# A nanobody against a Rummeliibacillus VOC family protein

The starting design was a 114-residue nanobody (VHH), modelled against a VOC family protein from Rummeliibacillus. All structures and binding outcomes here were computed, and none was measured in an assay.

Target sequence: MHLLSSVSVLLVSDIELARLFYQTVLSCHEVDGILFRRDCGLAIKLVQAEKIEDVKPNRNLWNVFSYVEDEERLDKLFHEAKAHGALFAYYPKIREIGDEKLKEFAIRDLDGYLIGFGLAIER

Starting nanobody: QVQLVESGGGLVQAEGSLRLSCLVSGDISNVIAMGWYRQAPGKQREFVARILLNGSTRYADSVRGRFTISKDNSKKTLYLQMGSLQPEDTAVYYCRLYRSGSYWGQGTQVTVSS

Numbering is sequential along each chain, with no antibody scheme applied. The binder's I32 (CDR1), L52 (CDR2) and Y98 (CDR3) gathered around L17 on a target helix. Its R50, S56 and R58 faced the target's acidic D14 and E16, while its N30 and S100 reached the target's A83–L87 stretch, where a helix runs into a loop.

Every mutation is in the binder, and each mutant was compared with the parent sequence, the best design up to that point.

## L52→F

L52→F was evaluated for predicted binding, and the call was strongly unfavorable. Leucine had packed against the target's E16 and L17, but the mutant could not be placed reliably. The rigid ring was probably too bulky against this helix.

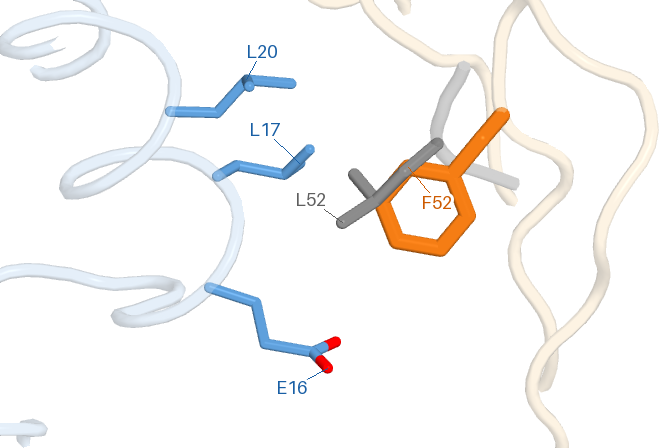
L52→F near target E16, L17 and L20, with the old side chain gray, the new one orange and target residues blue. Dashes in these pictures mark polar contacts in a single prediction; only those that persist from model to model count as bonds in the text.

## N30→L

The computed read on N30→L was probably no real difference. Leucine kept asparagine's packing against target H84 but could not hydrogen-bond to the target's A83 backbone, suggesting that bond was dispensable.

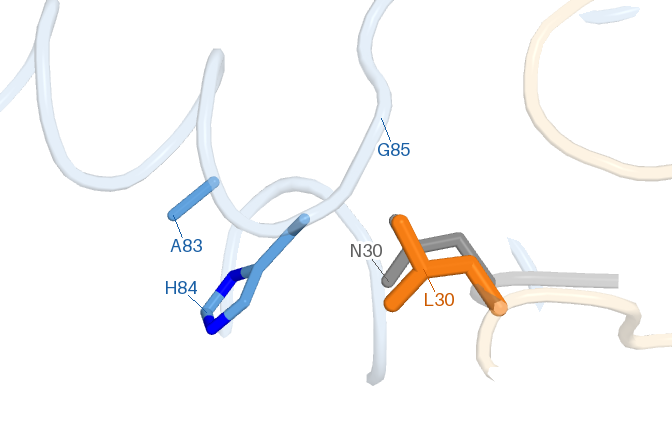
N30→L beside target A83, H84 and G85.

## N30→H and S56→H

The predicted outcome of N30→H with S56→H was no real change in binding. H30 retained the hydrogen bond to target A83 and packed on H84 and G85. In CDR2, H56 bonded to target E16 as serine had. Both histidines apparently just took over existing polar roles.

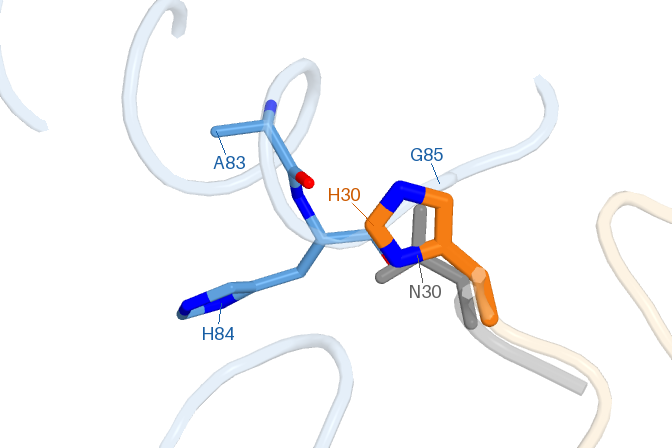
N30→H beside target A83, H84 and G85.

## Y98→F and G101→I

Y98→F with G101→I was predicted to be unfavorable. In CDR3, tyrosine had rested on target L17 and glycine had grazed target L87. The mutant gave no dependable pose. A branched isoleucine may have constrained the loop, though neither mutation was tested alone.

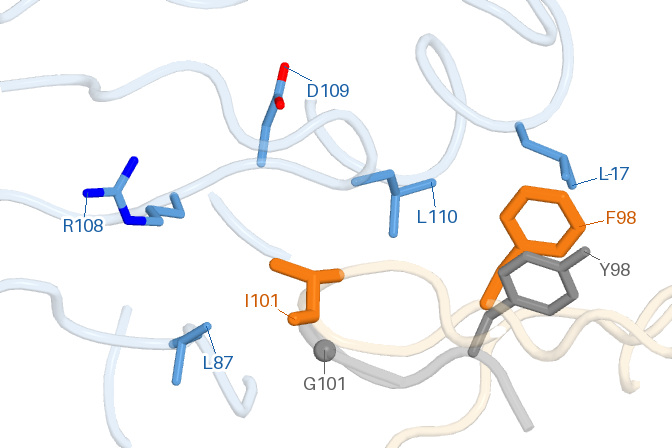
Y98→F and G101→I with target L17, L87, R108, D109 and L110.

## Y98→Q and S100→D

Y98→Q with S100→D read as a probable loss in predicted affinity, and the binder's placement became uncertain. Glutamine removed the ring from target L17. Serine had hydrogen-bonded to the target's G85 and L87 backbone, and aspartate would bring a charge beside that loop's nonpolar side chains. Either could have been responsible.

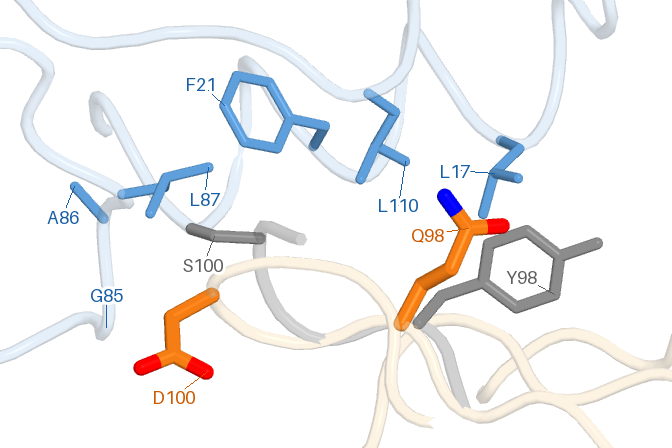
Y98→Q and S100→D laid onto the parent's pose, with target L17, F21, G85, A86, L87 and L110.

## Y98→F and S100→G

The modelled outcome of Y98→F with S100→G was a gain in binding. F98 kept the contact with target L17 and added L110, a good match for a nonpolar ring. G100 gave up serine's hydrogen bonds and lightly brushed the target's F21, V25, H84–L87, R108 and L110. Removing the side chain may have let CDR3 settle closer, but the credit belongs to the pair. Both entered the parent sequence.

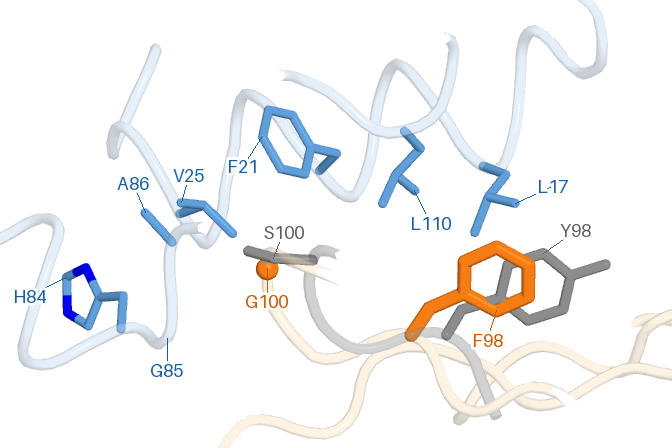
Y98→F and S100→G among target L17, F21, V25, H84, G85, A86 and L110.

## G101→R

For G101→R, the computed call was favorable. Arginine preserved the backbone-to-backbone hydrogen bond that glycine now made with target G85. It also bonded to the target's G85 and A86 backbone and packed on L87, as suits a long side chain tipped with hydrogen-bond donors.

The binder's R99 and G100 gained bonds to the backbone of target A83 and H84 respectively, while its N30 lost the bond to A83. R101 was carried forward.

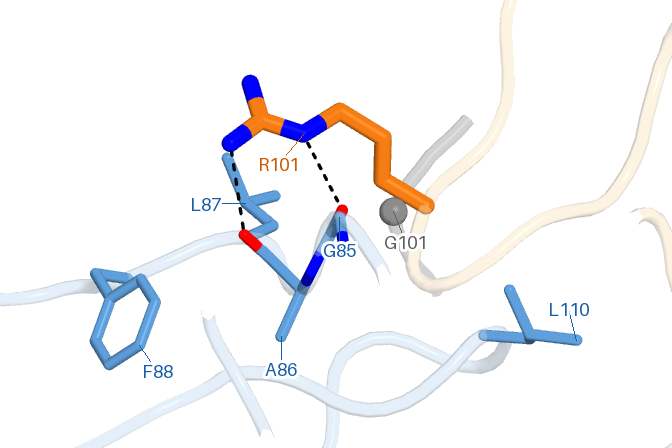
G101→R against target G85, A86, L87, F88 and L110.

## I32→T and R101→K

The prediction for I32→T with R101→K was a large loss in affinity, with no reliable pose. I32 had covered the target's L17, L20 and F21, a greasy patch poorly suited to the smaller, polar threonine. Lysine kept the charge at 101 but lacked arginine's broad hydrogen-bonding head. Their separate effects remained unknown.

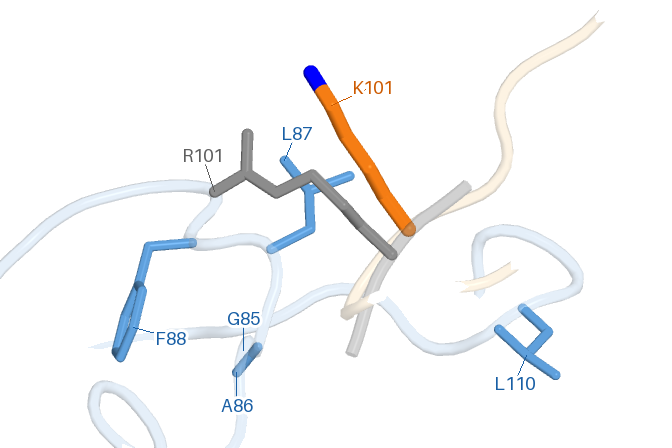
R101→K near target G85, A86, L87, F88 and L110.

## R50→Y and S102→N

The outcome of R50→Y with S102→N was a large loss of predicted binding, again without a trustworthy pose. R50 had formed salt bridges with target D14 and E16, which neutral tyrosine cannot do. S102, in CDR3, had only skimmed target L110, making the lost charge the likelier, though unproven, cause.

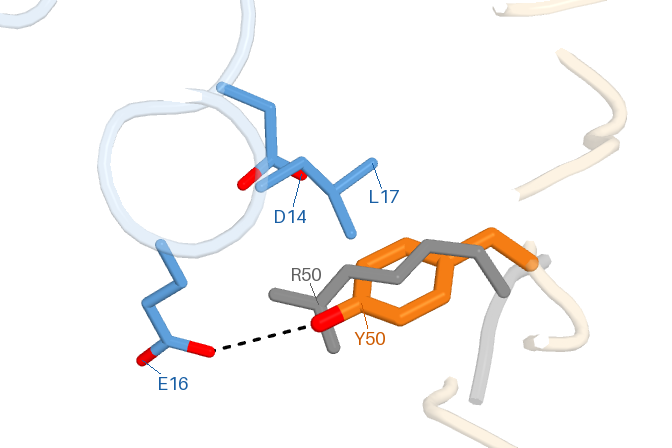
R50→Y facing target D14, E16 and L17.

## N30→I

N30→I was called unfavorable for predicted binding. Isoleucine still packed on target H84, but the binder's R99 lost its bond to target A83, and its R58 stopped packing on target D14. Leucine had been tolerated in an earlier parent, so branching close to the backbone may have been the trouble.

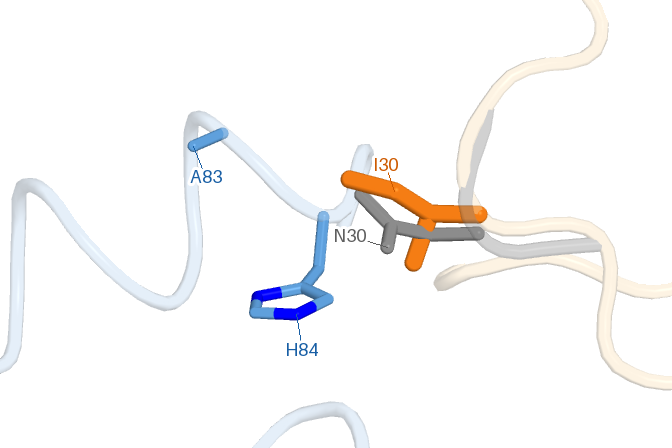
N30→I beside target A83 and H84.

## A33→G

The computed read on A33→G was a probable gain in affinity. This CDR1 alanine had only just reached target L17, and glycine made no persistent contact. The binder's R58 also lost its packing on target D14. The contacts did not explain the gain. G33 joined the parent sequence.

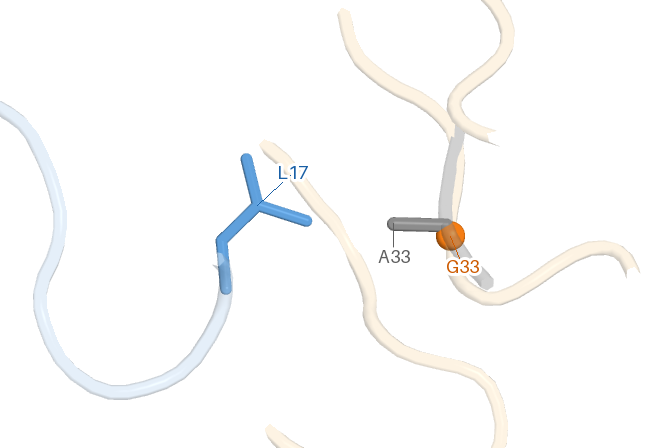
A33→G near target L17.

## G100→A

The predicted outcome of G100→A was a loss of binding. Alanine packed on the target's V25 and H84–A86, and the binder's framework F47 picked up target I52. However, the binder's hydrogen bonds from residues 99, 100 and 101 to the backbone of target A83, H84 and G85 were disrupted, and its N30 left H84. Even a methyl group seemed enough to displace the loop.

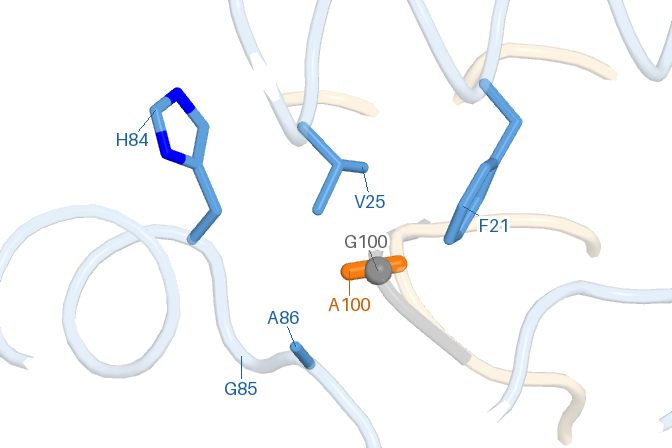
G100→A among target F21, V25, H84, G85 and A86.

## F98→Y and Y103→R

F98→Y with Y103→R was predicted to be strongly unfavorable. The restored tyrosine still packed on target L17 and L110, while R103 dropped the faint contact that CDR3's Y103 had with target G85. The binder also lost L52's packing on target L17, and the bonds from R96 and R99 to the backbone of target L110 and A83. These scattered losses suggested a shifted interface, attributable to neither mutation alone.

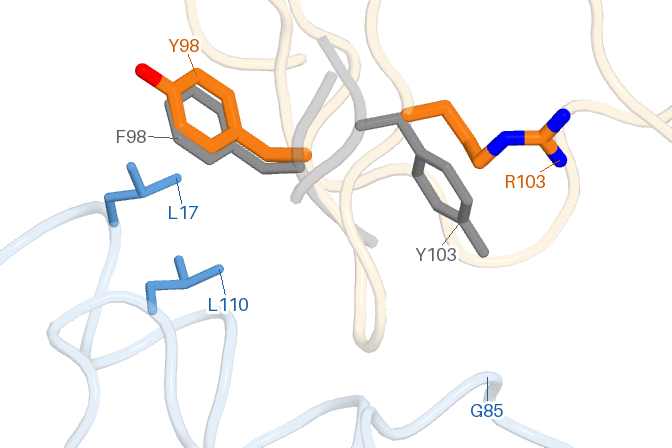
F98→Y and Y103→R with target L17, G85 and L110.

## R58→L and R96→L

R58→L with R96→L read as a steep fall in predicted affinity, and no convincing pose emerged. R58 had salt-bridged target D14 and bonded to the S13 backbone, while R96 in CDR3 had bonded to the target's L110 backbone. Leucine side chains can supply neither kind of interaction, so two polar anchors were probably lost together.

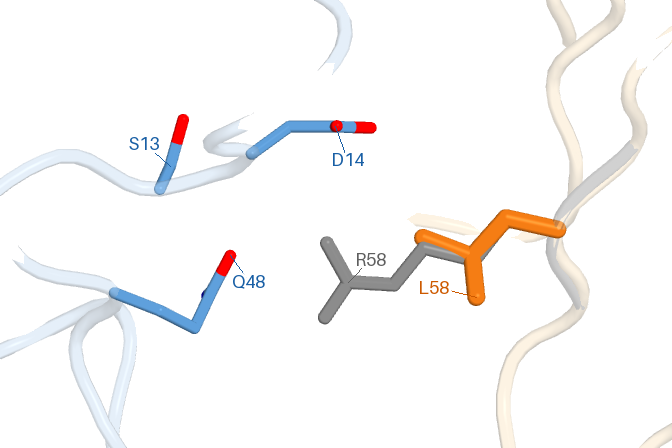
R58→L laid onto the parent's pose, near target S13, D14 and Q48.

## R58→K

The modelled outcome of R58→K was no real change in binding. Lysine lost arginine's salt bridge and hydrogen bond, staying only loosely near target S13, D14 and Q48. A positive charge in the vicinity may have sufficed.

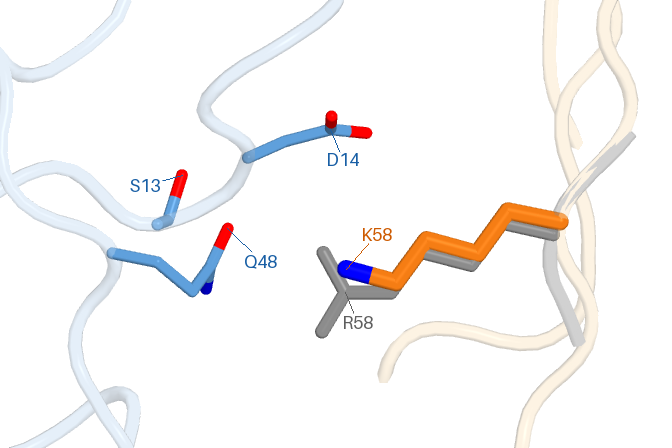
R58→K near target S13, D14 and Q48.

## N54→S

For N54→S, the computed call was neutral. Neither residue at this CDR2 position held a lasting contact with the target, so a small polar swap likely had little to disturb.

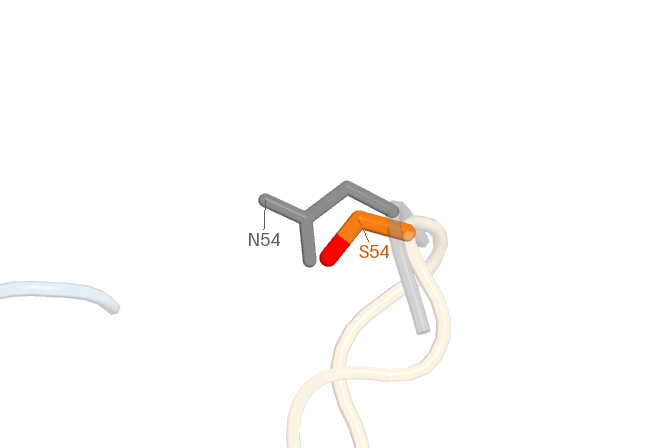
N54→S, with no target residue close enough to draw.

## M34→L

The prediction for M34→L was probably no real difference in affinity. This CDR1 position made no consistent target contact before or after, and leucine is a conservative stand-in for methionine.

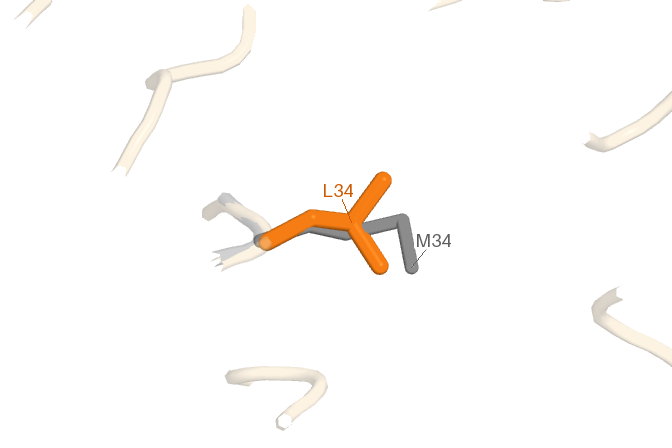
M34→L, with no target residue within drawing range.

## Final design

The best design carried A33→G, Y98→F, S100→G and G101→R. Its predicted binding was far better than the start's, and its interface was modelled with confidence.

Final nanobody: QVQLVESGGGLVQAEGSLRLSCLVSGDISNVIGMGWYRQAPGKQREFVARILLNGSTRYADSVRGRFTISKDNSKKTLYLQMGSLQPEDTAVYYCRLFRGRSYWGQGTQVTVSS

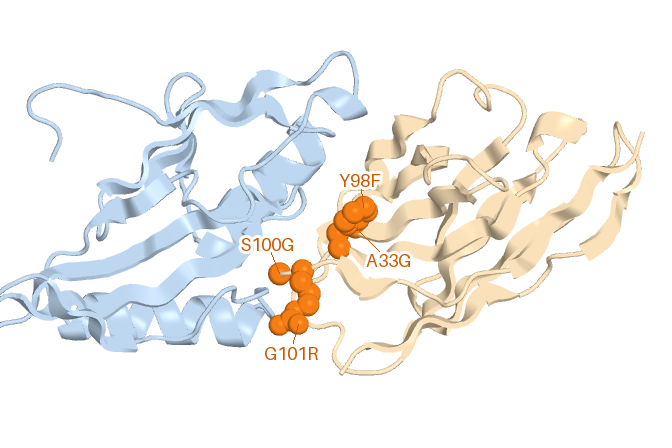
The final complex, with the target pale blue, the binder pale orange and side chains that differ from the start as orange spheres.

## What the target wants

The predictions favor nonpolar cover for the target's L17, L20, F21 and L110, supplied by the binder's I32, L52 and F98. Beside it, they favor positive charge at binder positions 50 and 58 facing target D14 and E16, with lysine acceptable at 58, and a hydrogen-bond donor at 56.

They also favor close pairing of CDR3 with the target's backbone: the binder's R99, G100 and R101 along A83–A86, and its R96 at L110. Glycine at 100 and arginine at 101 have direct support from single mutations, as does glycine at 33, for unclear reasons.

In the binder, the predictions argue against phenylalanine at 52, isoleucine at 30 and even alanine at 100. Making 32 or 98 more polar, or removing the charge at 50, 58 or 96, also looks risky, although that evidence comes only from double mutants.